Designing a minibinder against an Imperialibacter HPt domain-containing protein

The target is an HPt domain-containing protein from Imperialibacter.

Target sequence: MNTAVTLEQPKPLNIDFSIYTDDDQEFKKELCLLLVDNVKELHAALQESVQAGNLATFSATCHKVAVSIDMIDDHHVNTLIEKVKDAFYAQHPLLIAQYTSRLSAALLQLVIDIEAEIAMR

Starting binder: MNEKEKEEFRKTAEKFPVTFKNGISALEVIELALEKEDNEGMQFLLGSFSKSAAKSPKKGLKVLKAIAKLLGIPFEKPSQ

This is the structural model for those sequences.
Amino acid sequence: MNTAVTLEQPKPLNIDFSIYTDDDQEFKKELCLLLVDNVKELHAALQESVQAGNLATFSATCHKVAVSIDMIDDHHVNTLIEKVKDAFYAQHPLLIAQYTSRLSAALLQLVIDIEAEIAMR
Amino acid sequence: MNEKEKEEFRKTAEKFPVTFKNGISALEVIELALEKEDNEGMQFLLGSFSKSAAKSPKKGLKVLKAIAKLLGIPFEKPSQ
């Protein structure tokens, strides 16, 4: 059974850039900048929904950035998004706090991972 | 995205005589993508499709398949 230790390890990006950018390095940078902006927007929307006590901003932003999240295809992040939604629908305060904290950390880590790709020349 | 830009994506899609799941055409894939035009990732993919298609049909088709996959519409080979 996996424990919290495995949840904190960094993971490489799953993106197959050749599909989306045709191996064009400048196009890859443009895509990564878009992905960073969208992940940061989702992170901010998560914090706003936690502060407001409802999913309105988070859900609207999930819809807005859905294609970017699908391109990233990070199973850990995708699972946490669903768990956050489930916790809010159940109105379960401890699960809300637990999963929003975990998702917040995962989104910040994802920004770091994508920015590492941009740092490549 | 204005209607002129949308029409250009439709015209580009019409150049692809391919079939996706359940007989869905390339044009229909692009129409579904345009329903998500407020999504920045979809806007990027539509631009990538247009740019890649201008380079070659093979490159354009590769991006079109990626768009369709994200929409839940896998590519269907003619002999399947």
């Amino acid at each position: 059974m996996n424990t919290a230790v495995t949840l904190e390890q960094p993971k490489p990006l799953n993106i197959d850039f050749s599909i989306y950018t045709d191996d064009d390095q400048e196009f890859k940078k443009e895509l990564c900048l878009l992905l960073v902006d969208n992940v940061k927007e989702l992170h901010a929307a998560l914090q706003e929904s936690v502060q407001a006590g409802n999913l309105a901003t988070f859900s609207a932003t999930c819809h807005k950035v859905a294609v970017s999240i699908d391109m990233i295809d990070d199973h850990h992040v995708n699972t946490l998004i669903e768990k956050v939604k489930d916790a809010f629908y159940a109105q379960h305060p401890l699960l809300i706090a637990q999963y929003t904290s975990r998702l917040s950390a995962a989104l910040l880590q994802l920004v770091i991972d994508i920015e590492a790709e941009i740092a490549m020349r | 995205m204005n209607e002129k830009e949308k029409e250009e994506f439709r015209k580009t899609a019409e150049k692809f005589p391919v079939t996706f799941k359940n007989g869905i055409s390339a044009l229909e894939v692009i129409e579904l993508a345009l329903e998500k035009e407020d999504n920045e990732g979809m806007q990027f993919l539509l631009g990538s499709f247009s740019k890649s298609a201008a380079k070659s049909p093979k490159k354009g088709l590769k991006v079109l398949k990626a768009i369709a996959k994200l929409l839940g519409i896998p590519f269907e080979k003619p002999s399947q």

Every structure and binding outcome here is a computed prediction, and nothing was measured.

1. How does the binder's M42V+S48V+K55Y, all in helix 3, compare with the starting design, the first reference? Result: Predicted binding is weaker. In the reference, M42 rests on target V67, S48 hydrogen-bonds to the backbone of target Y20, and K55 grazes target D22 and D24. The variant has no reliable pose. Valine cannot supply serine's hydrogen bond, but any of the mutations could be responsible.

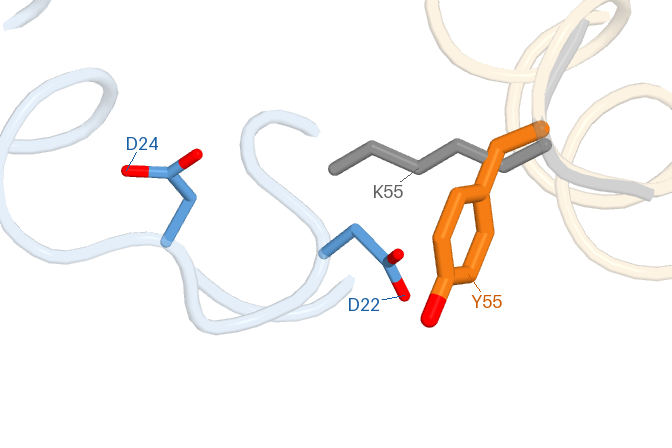
K55Y near target D22 and D24, with the variant overlaid on the earlier pose (old side chain gray, new one orange, target residues blue). In every panel, a dashed line is a polar contact in that particular model; the description keeps to bonds found in a majority of the models.

2. What does F75L, in a binder loop, do? Result: The variant is a better predicted binder and becomes the reference. Neither phenylalanine nor the smaller leucine touches the target consistently, so the contacts do not explain the gain.

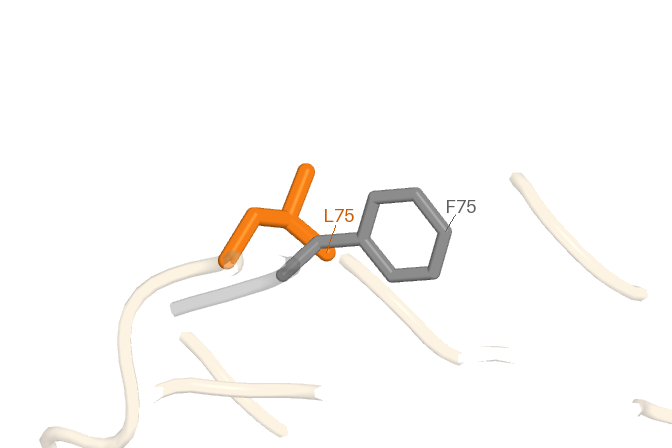
F75L, with no target residue close enough to draw.

3. What follows from F44A in helix 3? Result: The modelled interaction gets much weaker. F44 lies against target F27, E30, L31 and L34, a largely hydrophobic helical surface. With alanine, the model cannot place the binder with confidence. A methyl group probably leaves bare the patch that the ring covered, suggesting that F44 is an anchor.

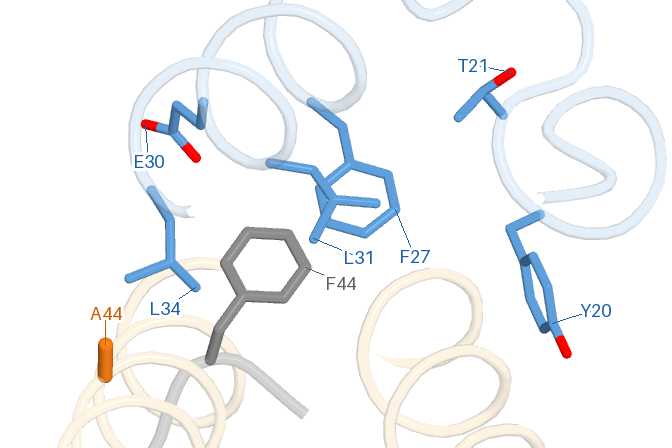
F44A with target F27, E30, L31 and L34.

4. How does K59V+A66V+L70Y, all in helix 4, fare? Result: It is far less likely to bind, by the model. K59 forms a salt bridge with target D22, binder A66 sits against target Y20, and binder L70 meets target D70 and M71. No dependable pose remains. Lost charge and crowding by larger side chains are both plausible causes, which this step cannot separate.

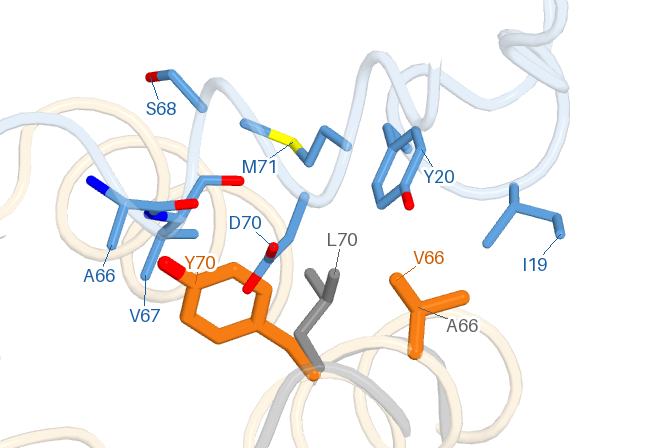
L70Y and A66V overlaid on the earlier pose, near target Y20, D70 and M71.

5. What happens with M42Q+K59Y, spanning helices 3 and 4? Result: Predicted binding is much weaker, and the pose is uncertain. Glutamine puts a polar amide where M42 covers target V67, while tyrosine lacks the charge that pairs K59 with target D22. Either mismatch could contribute.

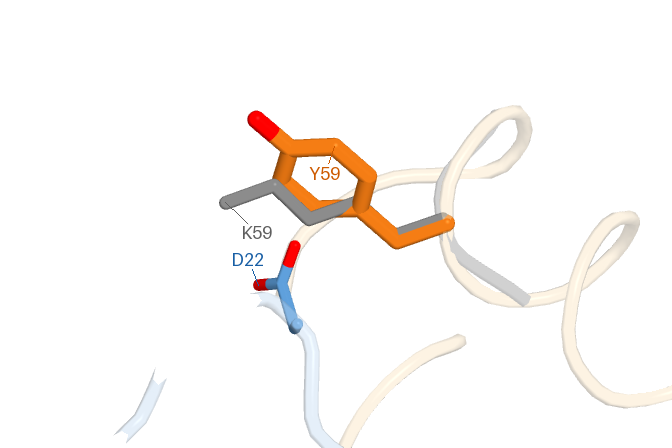
K59Y overlaid on the earlier pose, beside target D22.

6. What is the effect of N39H, in the loop before helix 3? Result: Predicted binding is about the same, so the reference keeps N39. Asparagine hydrogen-bonds to the backbone of target K64 and touches target V67. Histidine bonds to the backbone of target H63 instead and lies against H63, K64 and V67. One polar contact seems to stand in for the other.

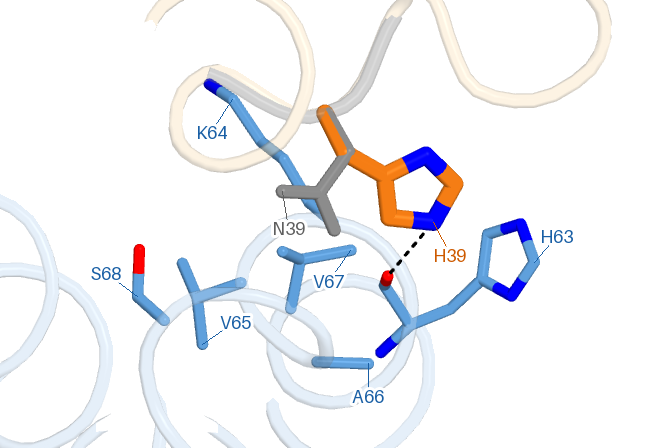
N39H with target H63, K64 and V67.

7. How does F44L+K55N, both in helix 3, compare? Result: This is a much poorer predicted binder, with no settled pose. Leucine is hydrophobic but lacks the flat ring that F44 lays on target F27, E30, L31 and L34. Neutral asparagine also cannot keep the salt bridge that K55 makes with target D22 in this reference, so the loss cannot be assigned to position 44 alone.

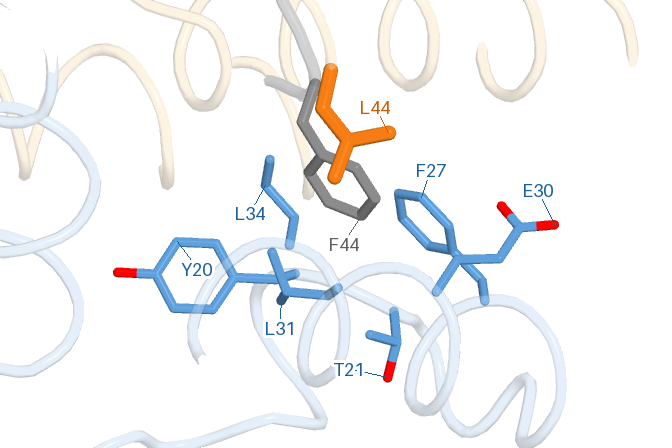
F44L with target F27, E30, L31 and L34.

8. What does L45Y do in helix 3? Result: The modelled interaction weakens sharply. L45 nestles against target Y20 and M71, whereas the tyrosine variant cannot be positioned reliably. A bulkier, rigid ring with a polar hydroxyl may fit this hydrophobic spot poorly.

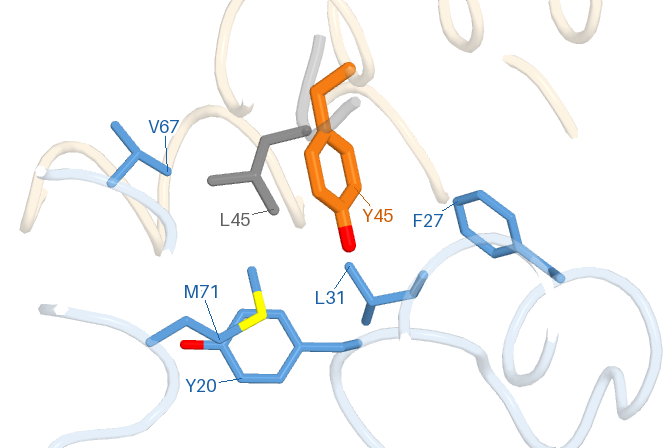
L45Y with target Y20 and M71.

9. What comes of F44W+K62H, in helices 3 and 4? Result: By the model, binding is far less likely, and no clear pose emerges. Tryptophan stays aromatic but may be too large for the place F44 occupies by target F27, L31 and L34. K62 only brushes target S18 and I19, though histidine there may still play a part.

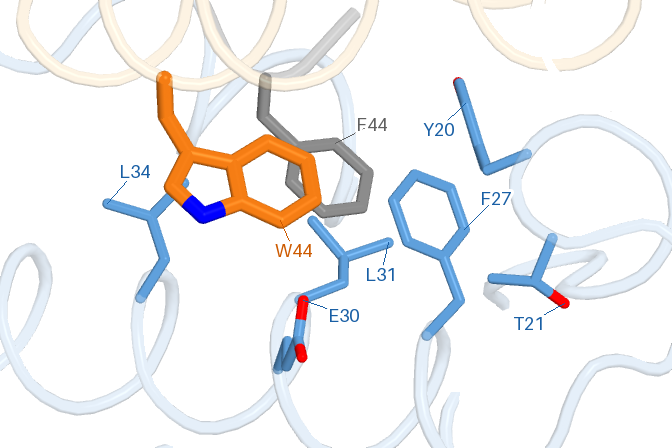
F44W with target F27, E30, L31 and L34.

10. How does F44D+K51R+K59R, across the same helices, perform? Result: Predicted binding is far weaker, without a trustworthy pose. K51 touches target F27 and K59 pairs with target D22, and arginine preserves the charge of both. Aspartate is the likelier cause, since it brings a negative charge to F44's hydrophobic patch and close to target E30, but it is not tested alone.

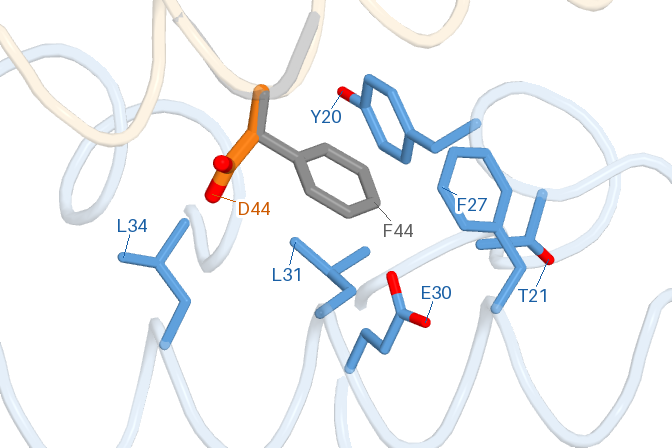
F44D overlaid on the earlier pose, with target F27, E30, L31 and L34.

11. What about D38F+E40A+F44Y, in helix 3 and the preceding loop? Result: The variant is a far poorer predicted binder, and its placement is unresolved. D38 has no lasting target contact, while E40 leans on target L34 and hydrogen-bonds to target N38. Alanine cannot form that side-chain bond, and tyrosine adds a hydroxyl to the ring facing target F27 and L31. Their separate effects are unknown.

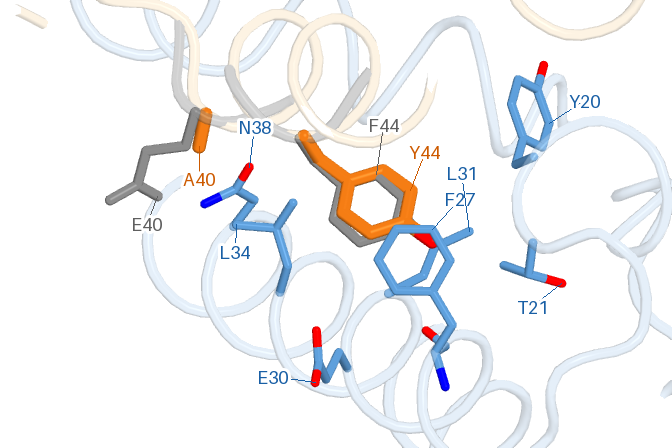
F44Y and E40A overlaid on the earlier pose, with target F27, L31, L34 and N38.

12. How does M42R+A66F, in helices 3 and 4, turn out? Result: The modelled interaction is much weaker, and no firm pose is found. Arginine brings charge to M42's nonpolar contact with target V67. Phenylalanine needs far more room than binder A66 takes beside target Y20. Both could be unfavorable.

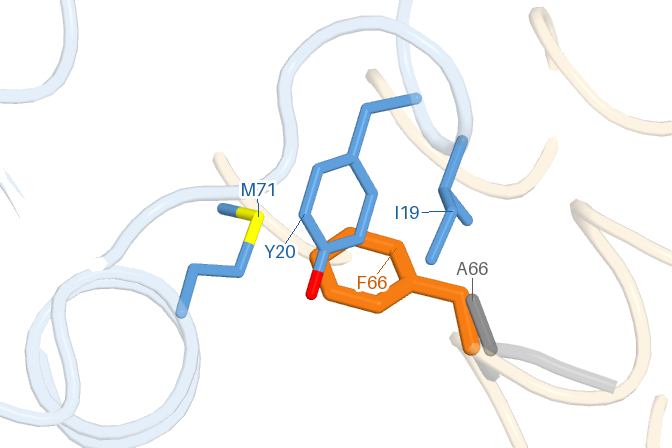
A66F overlaid on the earlier pose, near target I19, Y20 and M71.

13. What does E40F, in helix 3, change? Result: Predicted binding is weaker, and the pose becomes doubtful. E40 sits near the like-charged target E41, but it also touches target L34 and hydrogen-bonds to target N38. Losing that bond, or accommodating a ring, may cost more than removing the repulsion gains.

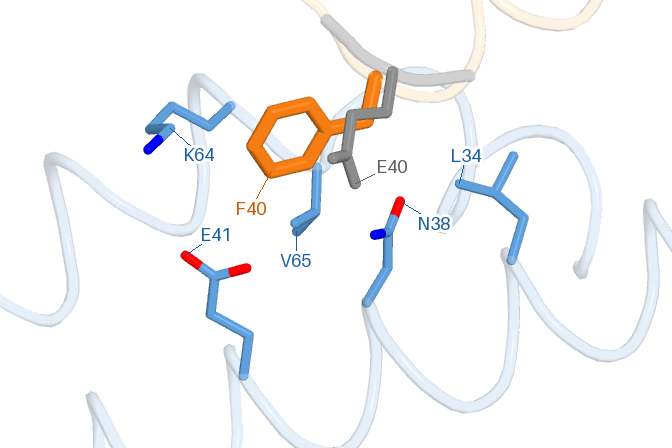
E40F with target L34, N38 and E41.

14. What is the outcome of G47S+K62T, in helices 3 and 4? Result: Predicted binding is much stronger, and both mutations join the reference. Position 47 makes no steady target contact before or after. Where K62 skimmed target S18 and I19, the shorter T62 settles against target T21, D22 and F27. The pose shifts: binder E40 gains a backbone-to-backbone hydrogen bond with target K64 and leaves L34, L45 moves from target Y20 to F27, and K55 pairs with target E26. S48 loses its bond to target Y20. Compact threonine may let helix 4 sit closer, but S47 could contribute indirectly.

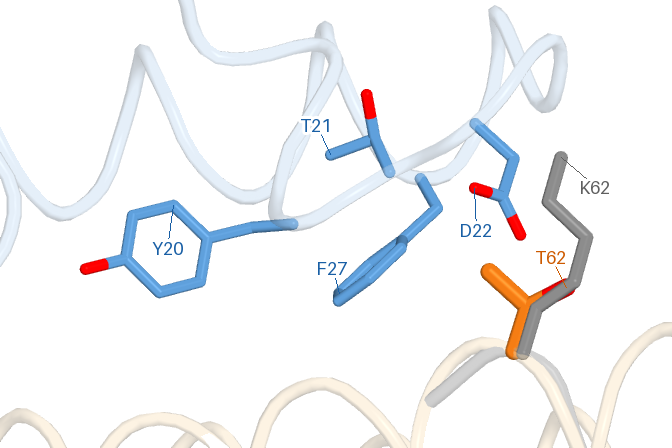
K62T with target T21, D22 and F27, the old binder overlaid on the new pose.

15. What does K59R do by itself in helix 4? Result: The modelled interaction is essentially unchanged, and the reference keeps lysine. K59 now forms a salt bridge with target D24, and arginine's broader charged group reaches both D24 and E26. Meanwhile binder K55 loses its bridge to target E26, and T62 loses touch with target D22. The gains and losses may cancel.

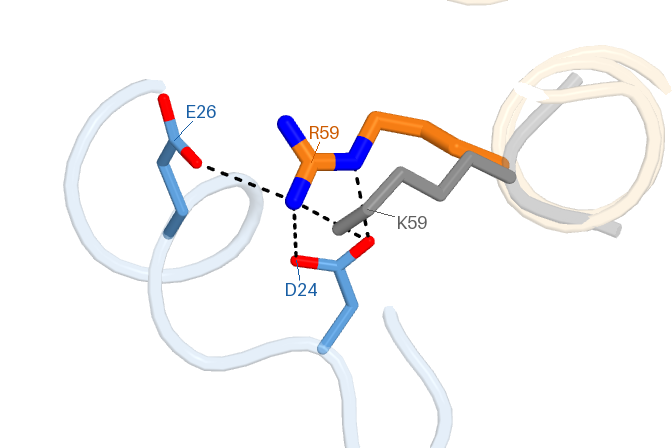
K59R with target D24 and E26.

16. How does F44I+L45T+S48N, all in helix 3, fare? Result: The variant is much less likely to bind, by the model, and lacks a convincing pose. F44 covers target F27, E30, L31 and L34, L45 rests on target F27, and S48 just grazes it. Isoleucine and threonine offer less hydrophobic surface and, like asparagine, suit helices less than leucine does. These effects may add up.

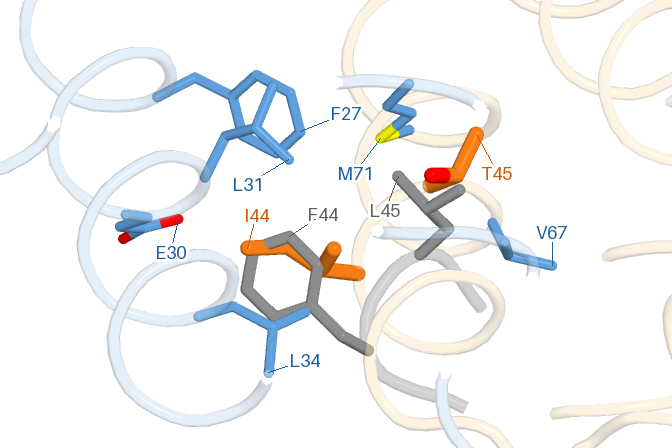
F44I and L45T with target F27, L31, L34 and M71.

17. What happens with S56D+K59R+L70A, in helix 4 and the preceding loop? Result: This is a better predicted binder, and all three mutations are kept. Position 56 has no steady target contact as serine or aspartate. R59 extends lysine's salt bridge with target D24 to E26 and E30, and lies against target E26 and F27. L70 touched target Y20, V67 and M71, while A70 retains only M71. Binder D38 gains a hydrogen bond to target H63, but L45, K55 and T62 lose their contacts with target F27, E26 and D22, respectively. Since K59R alone made little difference, the gain probably involves D56, A70 or the combination.

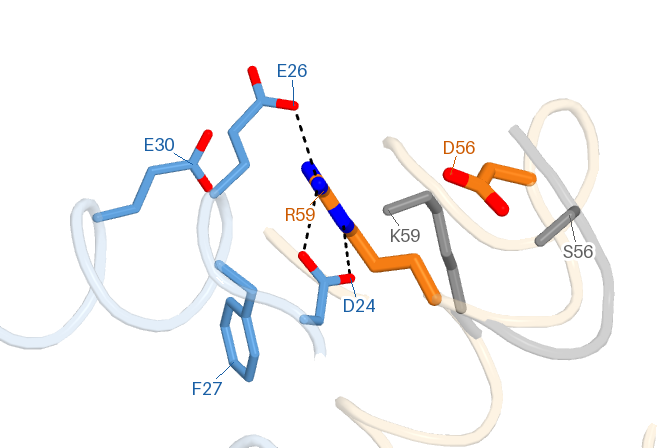
K59R and S56D with target D24, E26, F27 and E30.

The best design comes from step 17 and carries G47S+S56D+K59R+K62T+L70A+F75L. Its predicted binding is much stronger than the starting design's, and its interface is modelled with confidence.

Final binder: MNEKEKEEFRKTAEKFPVTFKNGISALEVIELALEKEDNEGMQFLLSSFSKSAAKDPKRGLTVLKAIAKALGIPLEKPSQ

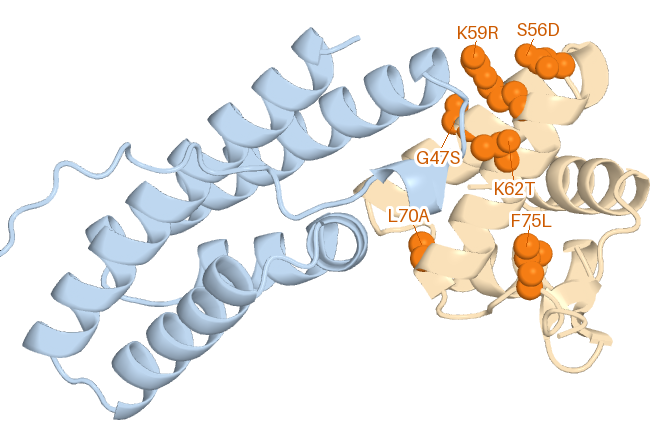
The final complex, with the target pale blue, the binder pale orange and side chains that differ from the start as orange spheres.

For this target, the predictions favor phenylalanine at binder position 44, against target F27, L31 and L34, with nonpolar M42 on target V67 and L45 on target M71. Along helix 4 they favor compact side chains: binder T62, V63 and A66 surround target F27, and A70 meets target M71, while the long K69 lies against target I19 and Y20. Position 59 appears to need a positive charge for the target's acidic residues, with arginine reaching D24, E26 and E30. Polar D38 and E40 supply hydrogen bonds to target H63, N38 and K64, although E40 remains near the like-charged target D37 and E41.

The predictions argue against replacing F44 and against the aromatic substitutions E40F and L45Y. Variants that replace M42, remove the charge at 59 or enlarge binder positions 66 or 70 also fare worse in the model, though those mutations appear only in combinations.